Fitting a nanobody to a Jiangella metallopeptidase family protein

How can a binder cover a hydrophobic patch surrounded by negative charge? This site on a metallopeptidase family protein from Jiangella sets nonpolar side chains and a strand edge among aspartates and glutamates, which are costly to strip of water. All structures here, and all verdicts on binding, come from computation rather than measurement.

Target: MDADSVDLDRFEDMVMQALEELPDWIQEAVAGIAIMVDDEPPPDWHGRGLLLGQFHGVARTRIGSRVPGSLPDRIELYRIPILKVSRTTDDVAARVRKVLGHEIGHAFGLGEDRLRELGWY

Starting nanobody: QVQLQESGGGLVQAGGSLRLSCTTSGFVSGIDSVSWFRQAPGEEREFVGRIHREFGILRYADSVKGRFTISRDNAKNTFYLQMNSLKTEDTAVYYCAAKLYGRREYYWGQGTQVTVSS

Computed backbone of the complex, before any changes:
Amino acid sequence: MDADSVDLDRFEDMVMQALEELPDWIQEAVAGIAIMVDDEPPPDWHGRGLLLGQFHGVARTRIGSRVPGSLPDRIELYRIPILKVSRTTDDVAARVRKVLGHEIGHAFGLGEDRLRELGWY
Amino acid sequence: QVQLQESGGGLVQAGGSLRLSCTTSGFVSGIDSVSWFRQAPGEEREFVGRIHREFGILRYADSVKGRFTISRDNAKNTFYLQMNSLKTEDTAVYYCAAKLYGRREYYWGQGTQVTVSS
């Protein structure tokens, strides 16, 4: 989709809606994770394809290994890449839900195969 | 229906830190998000960052990312802008603004001056 079809304010609302749709126990489990939205990934990101979201931090199964003074755990979602892989506003909303679930899965220490089994891929 | 008051501005040397506060009153339960903006003399008002009341979703302008942090204290109905590693180009009047659920308009504070000297 074109970048102007869903602006950052609308994209933030879609992320809000996706979080509201999560089961209550997941909402509680992620309350300590900062949820950030941005237009693009960091300019120095090097990888295959488009980066739609990212988890930064220590998975919940490894929380005791956190370095003191480190930045809080966070999930970032990227608007422009998500729009590029979406055809309609409903496709954008569906993609936001999948990307958000995927990054939450990383926060719980799930691998890609497990995320795929849960429909968060 | 919502009033906002900024505080904590002042003069600071480059590389220093300041914490701004935005105290909200009135219909605070209707606040959807609080945003920080800044305006330097002769320039347009610039978005700095936003925090949503629900889930605390955050957005930062590229110019402040990694240096500024927005947070809140629900018990005090107060939102904070922690500004670290300040630069002279951060000199501006800083405003907090609230957006109510279902509304497009911002409710603005009066602003607080931040001056960063070299």

Numbering runs sequentially along each chain, without an antibody scheme. The binder initially meets the target mainly through CDR2. Each variant is made from the best design so far and compared with it.

1. Assume R53T is introduced. Is binding predicted to drop? No, it is predicted to stay about level. Neither arginine nor threonine at this CDR2 position keeps a lasting contact with the target, which probably explains the indifference. The starting design stays.

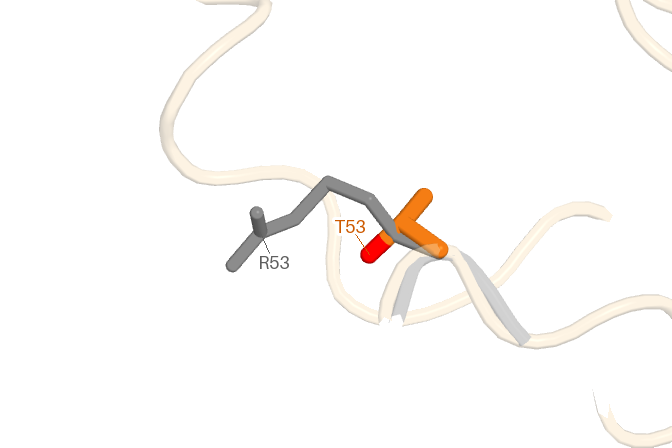
R53T, with no target residue near enough to draw; close-ups show old side chains in gray, new ones in orange and target residues in blue. Throughout, dashed lines are the polar contacts of just the one model drawn; some don't hold up in repeat predictions, and the text doesn't count them.

2. Is predicted binding preserved, improved or reduced following R59W? Greatly reduced. In CDR2, Arg59 lies against the target's Leu8, Glu12 and Val37, while the tryptophan variant cannot be placed reliably. A rigid, uncharged ring may suit this partly acidic spot poorly. Arginine stays.

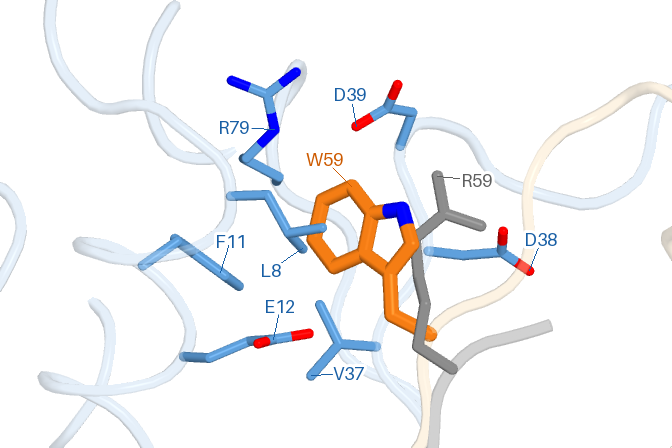
R59W among target residues including Leu8, Glu12 and Val37.

3. Could you say whether L58D is likely to hurt the interaction? Yes, it is predicted to hurt badly. The backbone of CDR2's Leu58 hydrogen-bonds to target Ile35 and Val37, and its side chain rests on target Met36. Aspartate leaves no trustworthy binding arrangement, perhaps because a charge beside methionine unsettles the strand pairing. Leucine stays.

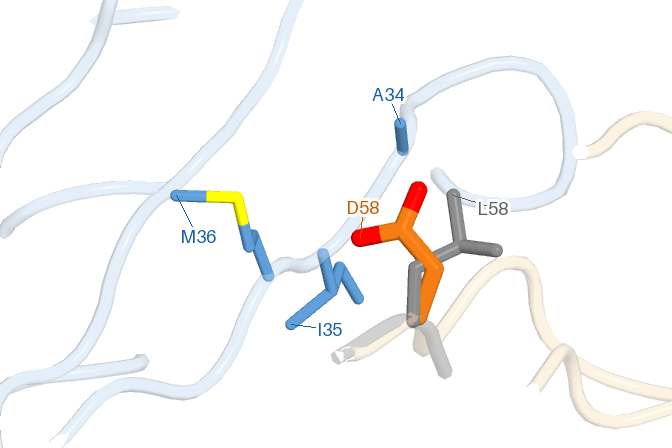
L58D beside target Ala34, Ile35 and Met36.

4. Suppose F55I+I57Y is introduced. Is binding predicted to drop? Yes, steeply. In CDR2, Phe55 covers target Met16, Leu19, Glu20 and Gln27, while Ile57 meets target Val15, Met16 and Leu19. The variant has no dependable fit and is discarded. Shape may matter on this helical surface, but neither change can be blamed alone.

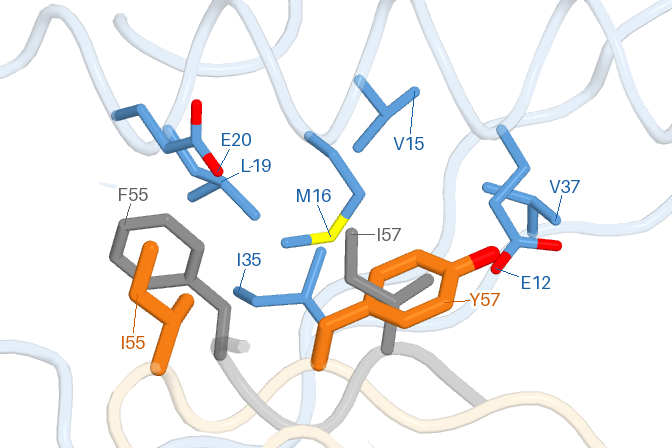
F55I+I57Y with target residues including Val15, Met16, Leu19 and Glu20.

5. Does K99I preserve, improve or reduce predicted binding? It roughly preserves it. In this design, CDR3's Lys99 has no consistent partner on the target, and isoleucine finds none either, so there seems little to lose. Lysine remains.

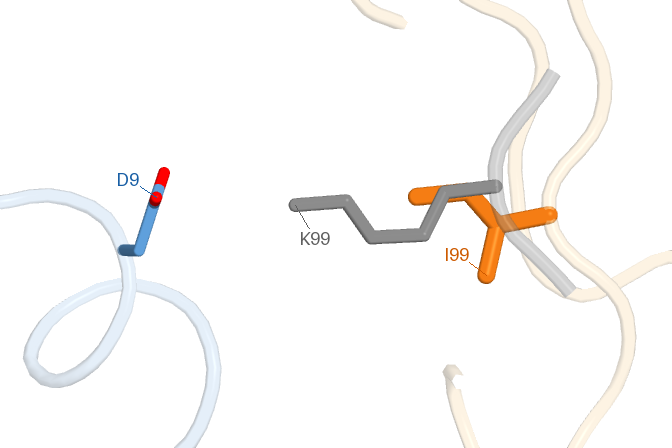
K99I near target Asp9.

6. Would R50V+E54K be likely to hurt the interaction? No, it is predicted to help. In CDR2, Val50 gives up arginine's salt bridges to target Asp9 and Glu12 and only grazes the latter. Binder Lys54 keeps glutamate's contact with target Met16 and replaces a like-charge encounter with target Glu20 by packing and a salt bridge. Binder His52 also settles against target Glu12. The charge reversal is a plausible cause, though this variant cannot separate the changes. Both are carried forward.

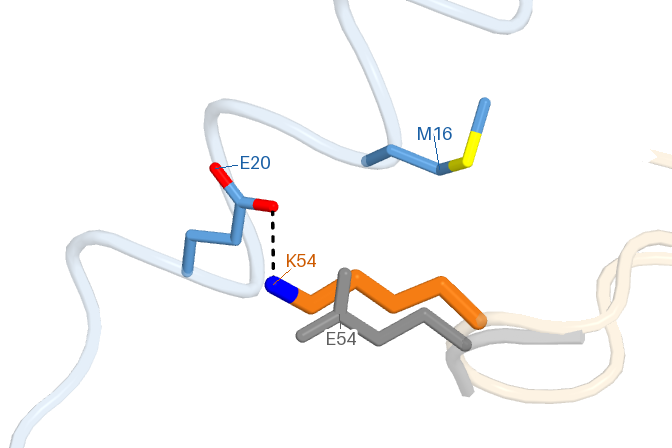
E54K beside target Met16 and Glu20.

7. Assume V50R is introduced. Is binding predicted to fall? No, it is expected to stay about level. Binder Arg50 regains its bridges to target Asp9 and Glu12, and binder Ile57 reaches target Val37, but binder Lys54 loses its bridge to target Glu20. These shifts may offset each other. Since this variant differs from the start only by E54K, that change appears to supply the preceding gain. Valine stays.

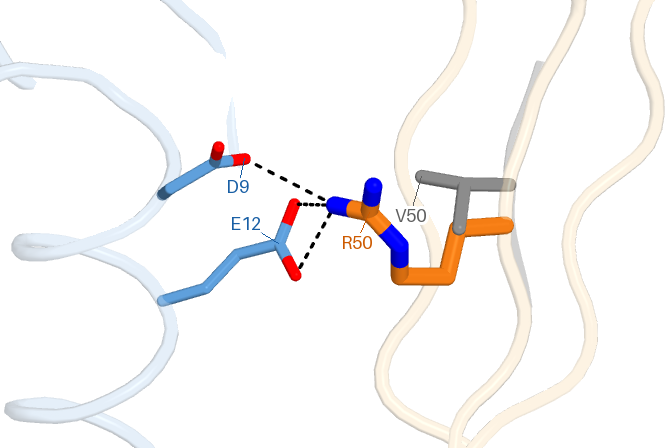
V50R beside target Asp9 and Glu12.

8. Is predicted binding preserved, improved or reduced after K54F? Sharply reduced. Binder Lys54 touches target Met16 and pairs with target Glu20, whereas the variant yields no reliable complex. Phenylalanine could suit methionine but offers the acid no countercharge, a possible reason for the loss. Lysine stays.

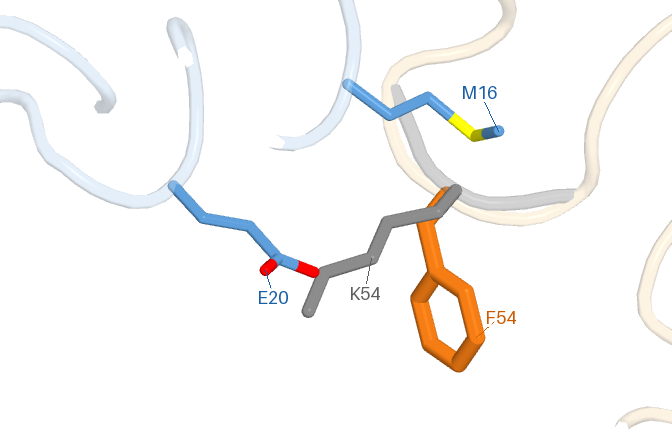
K54F beside target Met16 and Glu20.

9. Can you tell me whether G56I is likely to hurt? No, it is predicted to help greatly. Gly56 in CDR2 only brushes target Ile35. Isoleucine forms a backbone hydrogen bond with that residue and nestles against target Gly32 and Ala34. Its branched side chain may steady an extended backbone and so lengthen the strand pairing. Some packing is lost, between binder His52 and target Glu12 and between binder Phe55 and target Glu20, yet this becomes the best design so far.

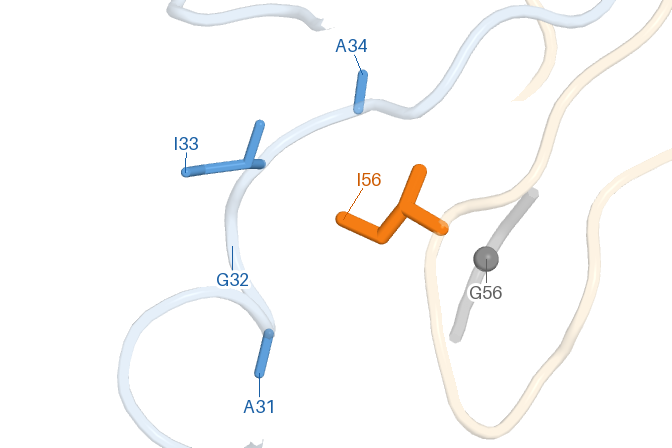
G56I alongside target Ala31, Gly32, Ile33 and Ala34.

10. Suppose K54Y+I56R is made. Is binding predicted to drop? Yes, by a wide margin. Binder Tyr54 loses the bridge to target Glu20 and merely skims target Gln27. Binder Arg56 keeps the backbone bond and the contact with target Ala34, but leaves target Gly32. The binder's His52 and Phe55 also come off target Met16. Either change could be responsible, and neither is kept.

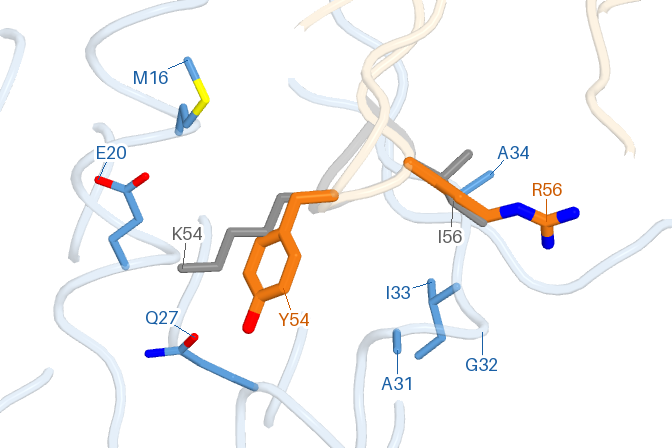
K54Y+I56R with target residues including Met16, Glu20, Gln27, Gly32 and Ala34.

11. Does K54T leave predicted binding preserved, improved or reduced? Reduced. Binder Lys54's salt bridge to target Glu20 disappears, and threonine makes no lasting contact in its place. Being short and neutral, it presumably lacks both the reach and the charge this position favors. Lysine stays.

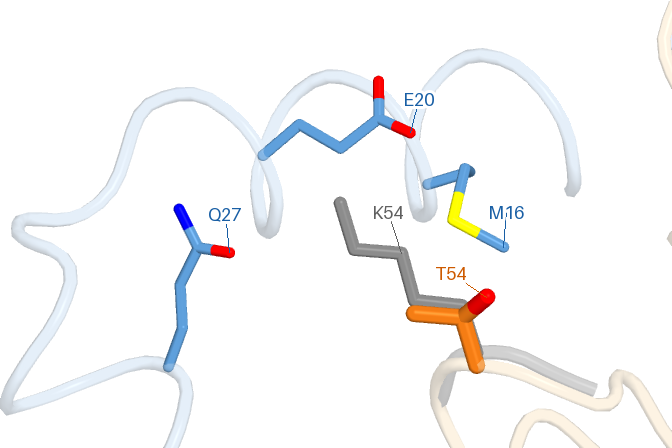
K54T with target Met16, Glu20 and Gln27.

12. Is F55I+R59W likely to hurt the interaction? Yes, a severe loss is predicted. Binder Phe55 covers target Met16, Leu19 and Gln27, while binder Arg59 now bridges target Asp9 and Glu12 and leans on target Leu8. The variant's placement is too uncertain to read new contacts. R59W was damaging alone earlier, so this says little about F55I itself. Both are dropped.

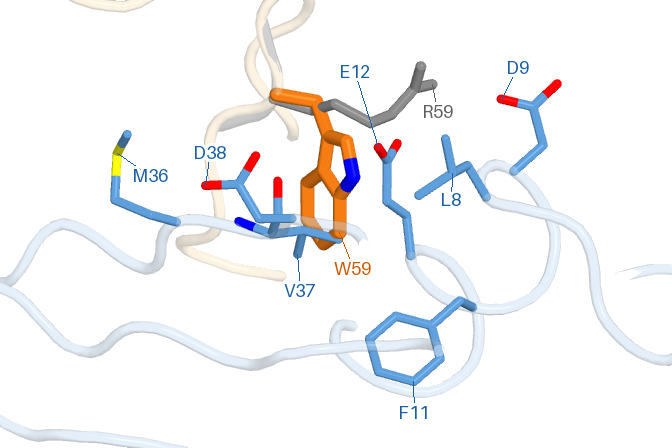
R59W, with the variant laid onto the earlier design's pose, near target residues including Leu8, Asp9 and Glu12.

13. Assume R104T is introduced. Is binding predicted to weaken? No, it is expected to hold about steady. Arg104 in CDR3 forms a salt bridge with target Asp13, and threonine has no regular contact. The contacts do not explain why losing this bridge costs so little. Arginine remains.

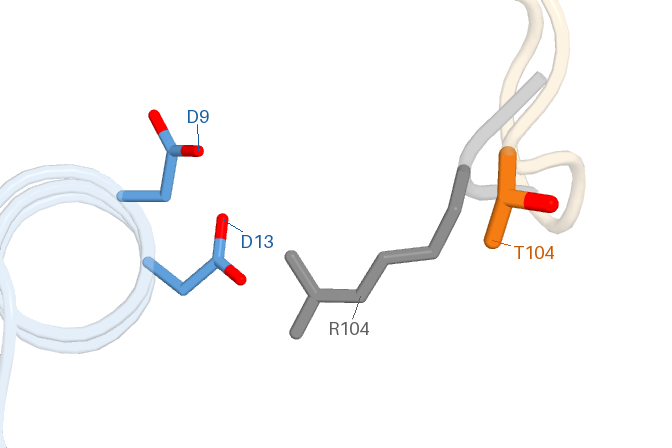
R104T near target Asp9 and Asp13.

14. Is predicted binding preserved, improved or reduced following R59L? Reduced. Binder Leu59 keeps the contact with target Leu8 and adds target Val37, but forfeits arginine's bridges to target Asp9 and Glu12. Nonpolar packing apparently replaces only part of what arginine provides, and the change is set aside.

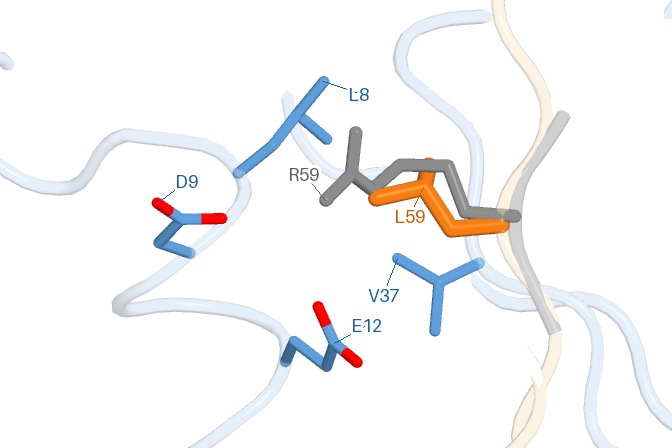
R59L among target Leu8, Asp9, Glu12 and Val37.

15. Could you say whether R59Q is likely to hurt? Yes, it is predicted to hurt a great deal. Binder Gln59 also touches target Leu8 and Val37 and lacks arginine's salt bridges, so polarity seems no substitute for charge. Its contacts match leucine's, and the larger loss may reflect an amide's poorer fit with nonpolar neighbors. Arginine stays.

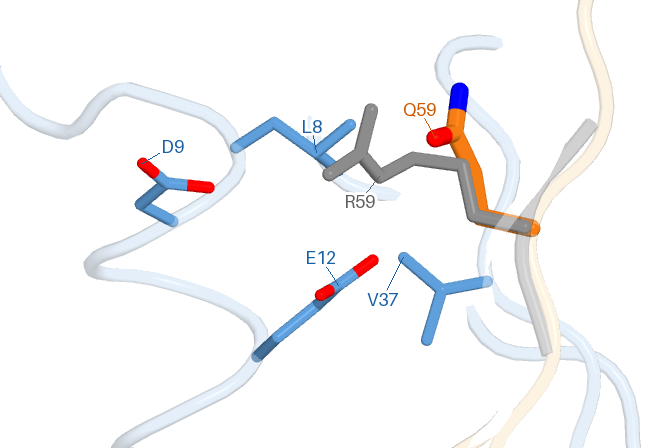
R59Q among target Leu8, Asp9, Glu12 and Val37.

16. Suppose V28T+K99I is introduced. Is binding predicted to drop? Yes, it is. Position 28 in CDR1 has no persistent target contact as valine or threonine. Binder Lys99, however, now bridges target Asp9, which isoleucine cannot do. That may explain why a change tolerated earlier accompanies a loss here, although an indirect effect of V28T remains possible. Neither is kept.

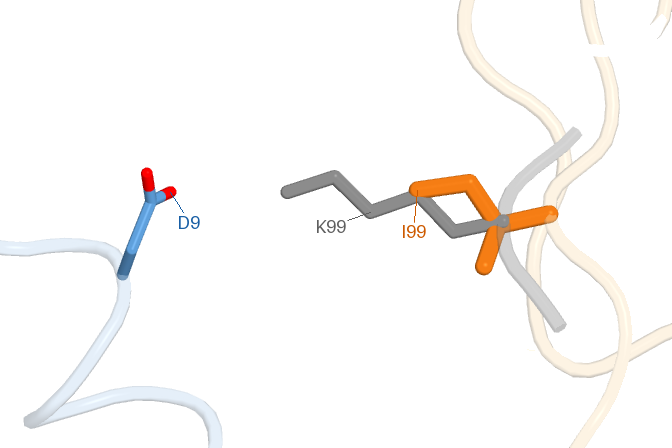
K99I beside target Asp9.

The best design overall is variant 9, carrying R50V+E54K+G56I. It is predicted to bind far better than the start, and its interface is modelled with confidence.

Final nanobody: QVQLQESGGGLVQAGGSLRLSCTTSGFVSGIDSVSWFRQAPGEEREFVGVIHRKFIILRYADSVKGRFTISRDNAKNTFYLQMNSLKTEDTAVYYCAAKLYGRREYYWGQGTQVTVSS

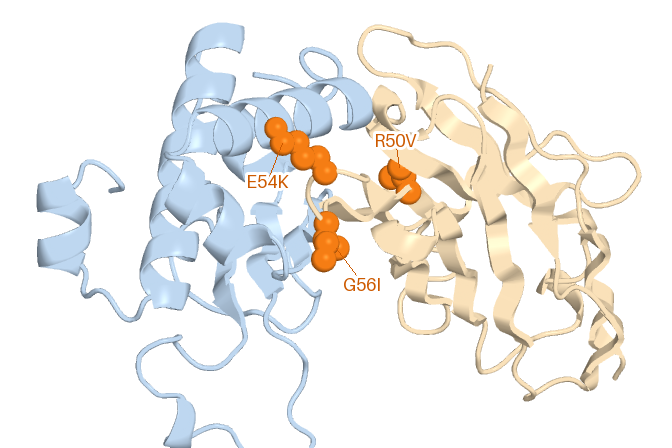
The whole final complex, with the target in pale blue, the binder in pale orange and side chains that differ from the start as orange spheres.

What does this target want from a binder? The predictions favor a CDR2 that pairs with the target's strand at Ile35 and Val37, using nonpolar residues such as the binder's Ile56 and Leu58. Alongside them, the binder's aromatic Phe55 and aliphatic Ile57 cover the helical patch around target Met16 and Leu19.

At the acidic rim, the predictions favor long, positive side chains: binder Lys54 for target Glu20, binder Arg59 for target Asp9 and Glu12, and possibly binder Lys99 for target Asp9. Salt bridges are not equally valuable, since arginine appears optional at binder positions 50 and 104. On the binder, the computed results argue against an acidic or neutral residue at 54, glycine at 56, aspartate at 58, an uncharged residue at 59, and the combination F55I+I57Y.